Client: The residue that stands out on this target is a tyrosine in a strand, with the binder's second helix lying against it. The target is a polyketide cyclase/dehydrase and lipid transport protein from Actinomycetes, and the sequence may be only one domain of it.

Target sequence: MPTVDLVDESYLRAPVERVASVVHEQGRWAQWWPELRPVVFMDRGAAGIRWNITGALVGSMEIWLEAYVQPIGGVLLHFYLRADPTAPGSMTEPAPRSGRAATSESVRWAKANKVNLWNLKDEMEAGIRREGGSIAARNERGADRPVRGADEAGQLG

Starting binder, 84 residues: DIDELKRMLRKVLEVAVALAEEEDDDDDRNEFIKMVIKIQKKFERLIEEGKDPEKISKVLQQLYDYFKSGNDDKIVLERFIKDI

Structure prediction before any mutation:
């Protein structure tokens, strides 16, 4: 059981290609996760990225972008973080926590990530307000239909 | 008729999105859109399963009329979904 087992989602009123472009910027990863070193494990293009992470946590992280065609448009962003804190002086040695310590660690990461999601949403949707709303959020193709919970990270891992 | 049910669902989604665009509060609009996403997913599953298409059609018409009248109460919408 990882100490941090975070799942969150945010609806972004923007075309999936624009959201994916931002998600792929390594400078953004440094801003969002200054305590982590994300290394791409699987790049799914417009559908998102999976990283292996080291640093303050060791484990895995994923963003999955679920695009909606009109009339809904936009992107439902799914965020996953499954990781343990690292031992003092290590970026890779897990020091898992349990009980209240695990809950406290998980809440801290959840709150930090919620701020990142809010900032991303504001940035994406500020552009929409300037570009006329639903046209600017248009996707030409809906999300690929992966079985997220049964994918490589969920059940076989 | 599966194609007819899909056309009805699209019309429901169109009027719901138009209603969402009238909401000035970004958080309220996004919570409403998440509910609209739930509706799309639920009815796509029901239509694909093919159980009781007359009931699916009736609830889709009720949702259309509800949104067309400018209504967006989350509790009422959850009851529409739960009752089917």
């Amino acid at each position: 059981m990882p100490t941090v087992d975070l799942v969150d989602e945010s609806y972004l009123r923007a075309p999936v290609e624009r959201v994916a472009s931002v998600v792929h910027e390594q400078g953004r990863w440094a801003q969002w996760w200054p305590e982590l070193r994300p290394v791409v494990f699987m790049d799914r293009g417009a559908a998102g990225i999976r990283w292996n992470i080291t640093g303050a946590l060791v484990g895995s992280m994923e963003i999955w972008l679920e695009a909606y065609v009109q009339p809904i448009g936009g992107v439902l962003l799914h965020f996953y973080l499954r990781a343990d804190p690292t031992a003092p002086g290590s970026m890779t040695e897990p020091a898992p926590r349990s009980g209240r310590a695990a809950t406290s660690e998980s809440v801290r990461w959840a709150k930090a990530n919620k701020v990142n999601l809010w900032n991303l949403k504001d940035e994406m949707e500020a552009g929409i307000r300037r570009e006329g709303g639903s046209i600017a959020a248009r996707n030409e193709r809906g999300a690929d239909r992966p079985v997220r919970g049964a994918d490589e990270a969920g059940q076989l891992g | 008729d599966i194609d007819e049910l899909k056309r009805m669902l699209r019309k429901v989604l169109e009027v719901a999105v138009a209603l969402a665009e009238e909401e000035d509060d970004d958080d309220d609009r996004n919570e409403f859109i998440k509910m609209v996403i739930k509706i799309q997913k639920k009815f796509e599953r029901l239509i694909e399963e093919g159980k009781d298409p007359e009931k699916i059609s009736k609830v889709l018409q009720q949702l259309y009329d509800y949104f067309k009248s400018g209504n967006d109460d989350k509790i009422v919408l959850e009851r529409f979904i739960k009752d089917i």

How do the two meet around that tyrosine?

Consultant: It is the target's Y11, and the binder's I33 and I37 pack on it from helix 2. I37 also reaches the target's Y68 and I72. From helix 1, binder residues L13, E14 and V17 lie against the target's P71, with V17 touching I72 too. Charges frame this greasy center: the binder's E21 pairs with the target's R13, and its K41 with the target's E66. All of this is computed, not measured: the structures are models, and each mutation's effect on binding is a prediction scored from them.

Client: Take a candidate with I37Y and Q40W. I37 packs on the target's Y11, Y68 and I72, and Q40 on Y68 and I72. What do two large aromatics do there?

Consultant: The candidate scores far below the starting binder, which remains the working design. The model settles on no trustworthy pose, so there are no new contacts to read. Bulk is a likely reason: the pair may be too large for a surface already closely covered.

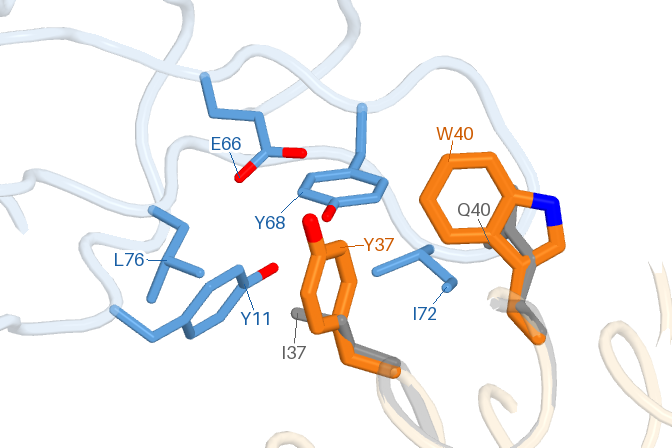
Binder mutations I37Y and Q40W near target residues Y11, E66, Y68, I72 and L76, with old side chains gray, new ones orange and the target's blue. Each close-up shows one of several predicted models, with close polar atoms joined by dashes; the text goes by what most predictions agree on, which may be fewer bonds.

Client: And E14D with I37L? E14 packs on the target's P71, and I37 has the contacts just described.

Consultant: Again the score falls far below, and again no reliable pose emerges. Aspartate is shorter than glutamate, so it may reach P71 less well, while leucine changes the shape of the side chain facing Y11. The two changes can't be separated here.

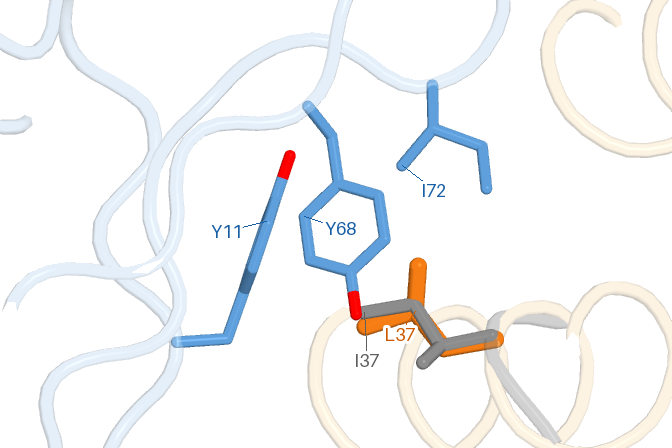
Binder mutation I37L near target residues Y11, Y68 and I72.

Client: The next candidate changes charged residues: E21N and K41A. E21 forms a salt bridge with the target's R13. K41 forms one with E66 and hydrogen-bonds to Y68.

Consultant: The modelled interaction gets far weaker, and the pose can't be trusted. Both mutations remove a charge that has an opposite partner on the target, which probably matters, though either one could be the main cause.

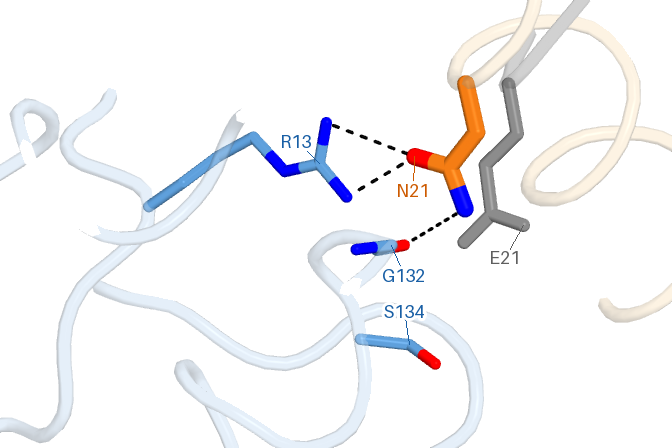
Binder mutation E21N near target residues R13, G132 and S134.

Client: What about R29E and V36K, still on the starting binder? R29 sits near the target's R13, like charge beside like, and V36 packs on I72.

Consultant: Far below the working design, with no dependable pose. R29E might have been expected to ease the repulsion from R13, but any such gain doesn't rescue the pair. V36K puts a charge against greasy I72, a plausible source of trouble.

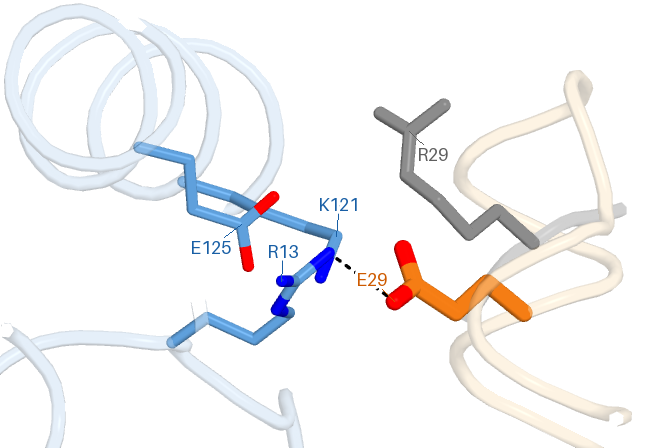
Binder mutation R29E near target residues R13, K121 and E125.

Client: Then V17F with N30Q. V17 packs on the target's P71 and I72, while N30 packs on K121 and hydrogen-bonds to it.

Consultant: This one also lands far below, without a pose to interpret. Phenylalanine is much larger than valine and may not fit between helix 1 and the loop. N30Q keeps the amide and only lengthens the side chain, but this candidate alone can't clear it.

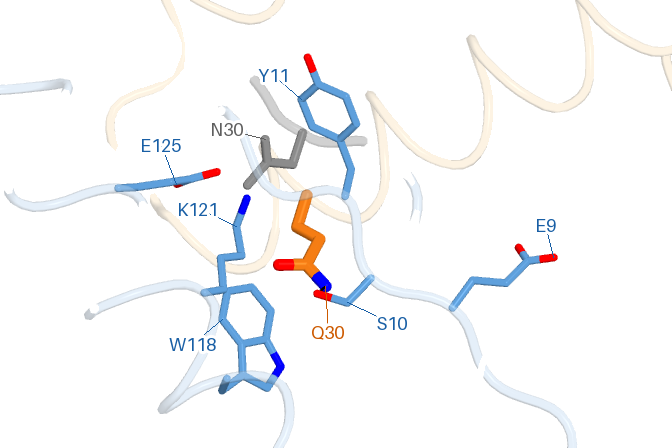
Binder mutation N30Q near target residues E9, S10, Y11, W118, K121 and E125.

Client: How does K6Q with V36L fare? K6 has no steady contact with the target, and V36 packs on I72.

Consultant: It scores below the working design, though the drop is smaller than the earlier ones. Q6 still touches nothing steadily, and L36 only grazes I72. The pose shifts: the binder's K34 gains a salt bridge with the target's E9, but V17 leaves P71 and N30 leaves K121. Lost packing probably outweighs the new charge pair.

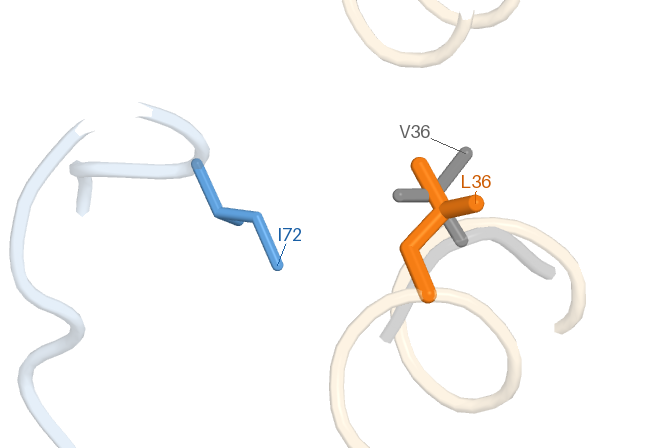
Binder mutation V36L near target residue I72.

Client: Now D26A and R29L. D26 pairs with the target's R129 but sits close to its E125, and R29 is still near R13.

Consultant: The score stays level, so the working design is unchanged. A26 now packs on K121 and L29 on Y11, and K34 pairs with E9. Against that, V17 loses P71, N30 loses K121 and I37 loses Y11. Gains and losses seem to cancel.

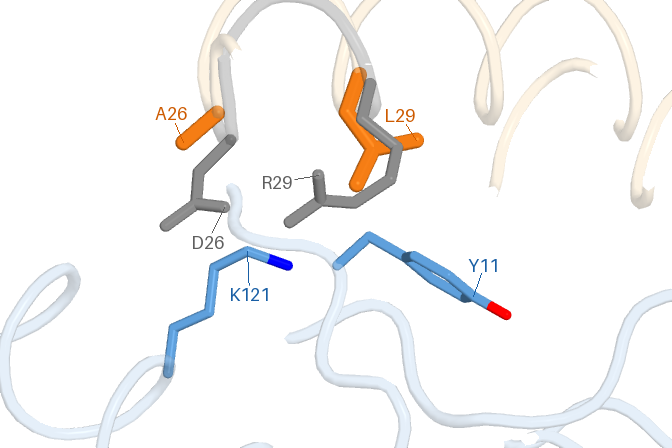
Binder mutations D26A and R29L near target residues Y11 and K121.

Client: E21N returns, this time with I33F. E21 holds its salt bridge with the target's R13, and I33 packs on Y11.

Consultant: This candidate scores above the starting binder and becomes the working design, so N21 and F33 carry forward. N21 hydrogen-bonds to R13, F33 still packs on Y11, and I37 now also reaches the target's L76, though V17 loses P71. An aromatic ring probably suits Y11 well, but N21 arrives with it, so the credit is shared.

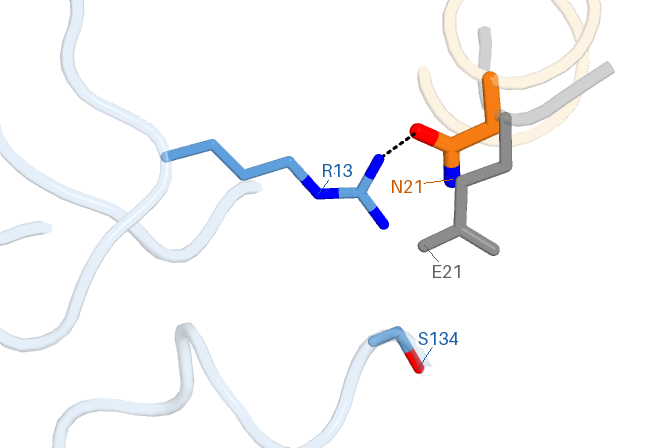
Binder mutation E21N near target residues R13 and S134.

Client: On that new background, what happens with V17I and N30I? V17 now packs on I72 alone. N30 hydrogen-bonds to the backbone of the target's Y11 and to K121, and packs on K121 and W118.

Consultant: The modelled interaction gets far weaker, and no credible pose remains. Isoleucine's side chain can't hydrogen-bond, so N30I gives up both of those bonds, a likely part of the loss. V17I adds only a little bulk, and its share is unknown.

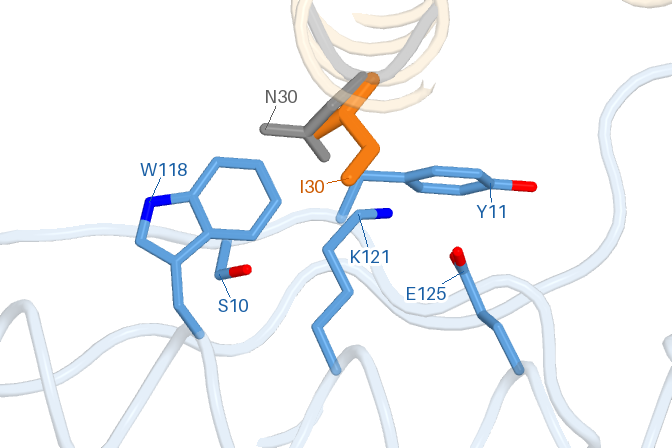
Binder mutation N30I near target residues S10, Y11, W118, K121 and E125.

Client: And D27L with K41R? D27 packs on the target's W118. K41 pairs with E66, and both packs on and hydrogen-bonds to Y68.

Consultant: Far below, even though most of these contacts survive. L27 stays on W118, and R41 keeps the salt bridge and hydrogen bond but not the packing on Y68. The pose shifts, bringing the binder's M8, K11 and Y64 onto the target's L156. The contacts don't account for so large a drop.

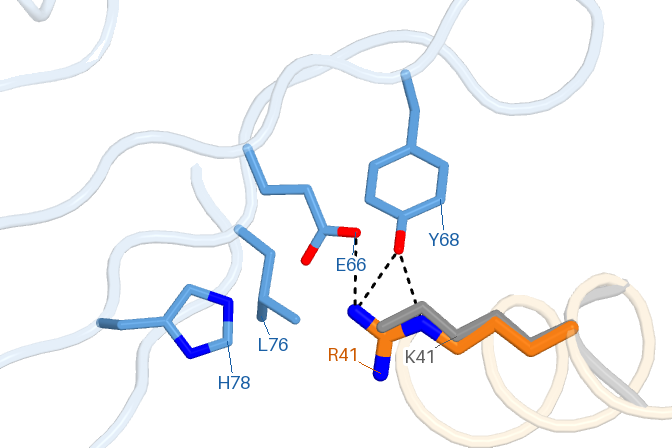
Binder mutation K41R near target residues E66, Y68, L76 and H78.

Client: Consider E14D with F33L. E14 packs on the target's P71, and F33 on Y11.

Consultant: The score drops far below the working design. D14 hardly reaches P71, which fits its shorter side chain. L33 still packs on Y11 but without an aromatic ring. N30 gains packing on Y11, while D27 loses W118. Which mutation costs more is unclear.

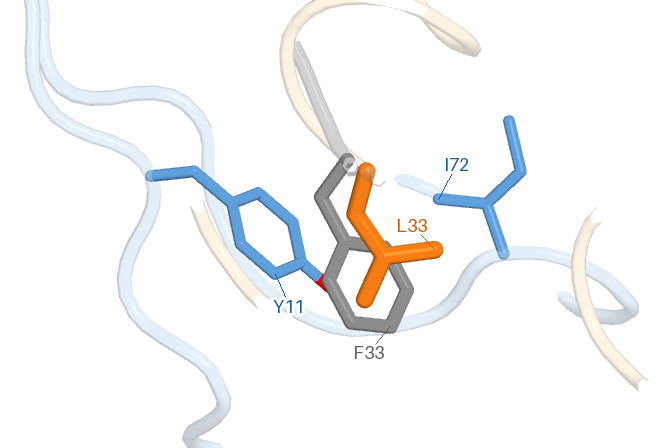
Binder mutation F33L near target residues Y11 and I72.

Client: V17I comes back with K34H. V17 packs on the target's I72, and K34 on E9.

Consultant: Far below once more, with no pose to rely on. Histidine usually carries less positive charge than lysine, so it may suit acidic E9 less well. V17I could equally be at fault.

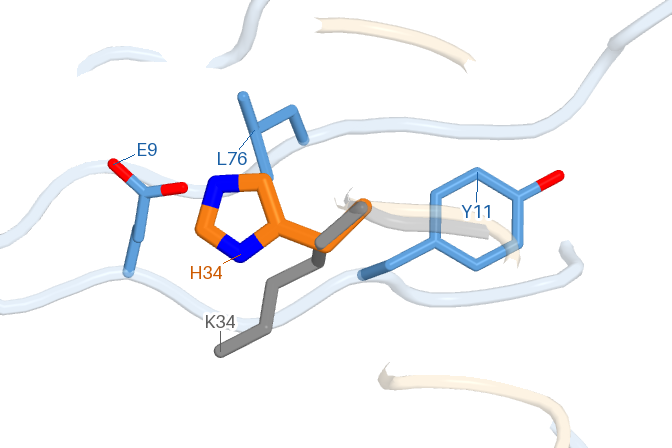
Binder mutation K34H near target residues E9, Y11 and L76.

Client: What if V17N is combined with N30Q? V17 packs on I72, and N30 has its hydrogen bonds to the Y11 backbone and K121.

Consultant: That falls far below too, and the pose is unreliable. Polar asparagine is a poor match for greasy I72, which makes V17N a reasonable suspect.

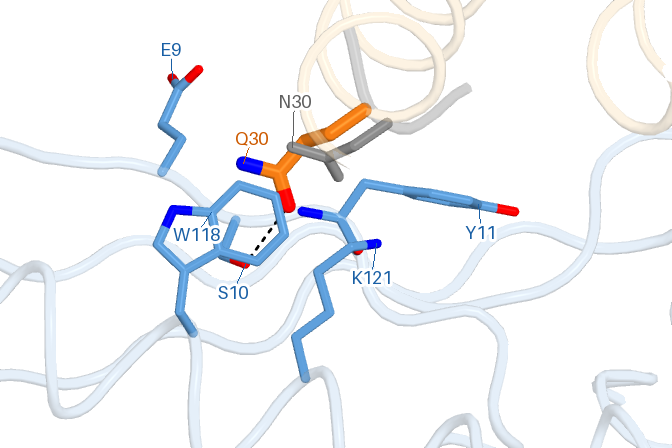
Binder mutation N30Q near target residues E9, S10, Y11, W118 and K121.

Client: Then N30Q with I75A, leaving V17 alone. I75, on helix 4, has no steady contact with the target.

Consultant: Here the modelled interaction gets stronger, and Q30 and A75 join the working design. Q30 hydrogen-bonds to the target's S10 and the Y11 backbone, and packs on Y11, W118 and K121, though its hydrogen bond to K121 is gone. The longer side chain may explain the reach to S10. A75 still touches nothing steadily, so its part is unknown.

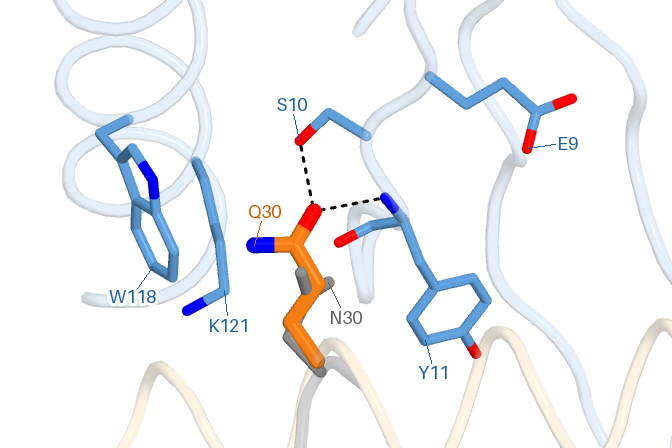
Binder mutation N30Q near target residues E9, S10, Y11, W118 and K121.

Client: Next, N21D with F33A. N21 hydrogen-bonds to the target's R13, and F33 packs on Y11 and R13.

Consultant: The candidate scores far below the working design. The pose shifts, D21 hydrogen-bonds to S134 instead of R13, and A33 touches only Y11. Alanine is much smaller than phenylalanine, so lost packing is a likely contributor.

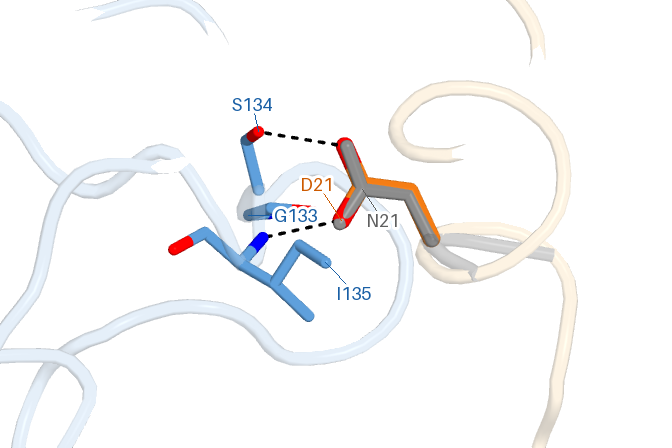
Binder mutation N21D near target residues G133, S134 and I135.

Client: And D27E with F32L? D27 packs on the target's W118, while F32 has no steady contact.

Consultant: It scores above, so E27 and L32 are kept. E27 still packs on W118, and its neighbor D26 now does as well. That extra packing may help, but L32 touches nothing steadily, and the contacts can't divide the credit.

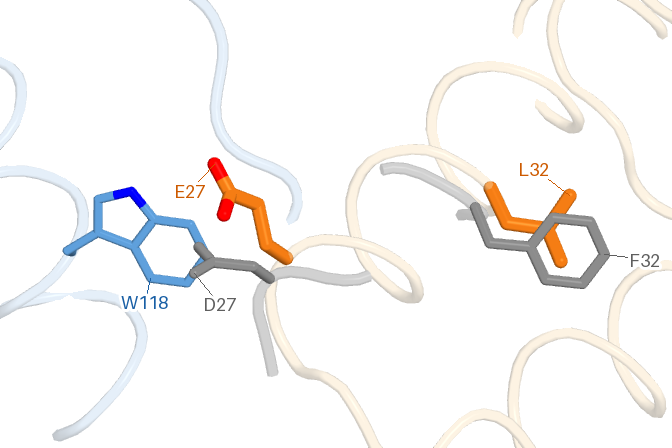
Binder mutations D27E and F32L near target residue W118.

Client: Which design finishes ahead?

Consultant: The current working design, which carries E21N, I33F, N30Q, I75A, D27E and F32L. It is predicted to score far above the starting binder.

Final binder: DIDELKRMLRKVLEVAVALANEEDDDEDRQELFKMVIKIQKKFERLIEEGKDPEKISKVLQQLYDYFKSGNDDKAVLERFIKDI

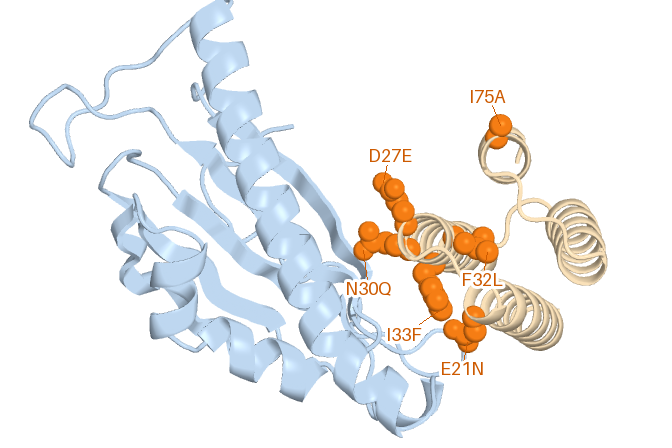
The whole final complex, with the target pale blue, the binder pale orange and the side chains that differ from the start shown as orange spheres.

Client: So what does this target want from a binder?

Consultant: The predictions favor a greasy center. On the binder, position 33 faces the target's Y11 and does best with phenylalanine; leucine and alanine both came with large drops. V17, V36 and I37 cover I72, and every replacement tried there scored lower, including close relatives such as V17I and I37L. Each came with a second mutation, so keeping these residues is the cautious choice, not a proven need.

Around that center, polar and charged side chains need matching partners. Position 30 favors a side chain that can hydrogen-bond near S10 and Y11, with glutamine ahead of asparagine. Position 21 works with asparagine beside R13. K41 opposite E66 and K34 beside E9 are best left as lysines, and E14 keeps its length against P71. At position 27, glutamate suits W118, whereas leucine fared badly in a pair.

What to avoid is bulk at 17, charge at 36 and shortening at 14, always with the doubt that paired mutations leave. R29, still close to the target's R13, remains an open question: R29L with D26A made no difference, and R29E failed alongside V36K.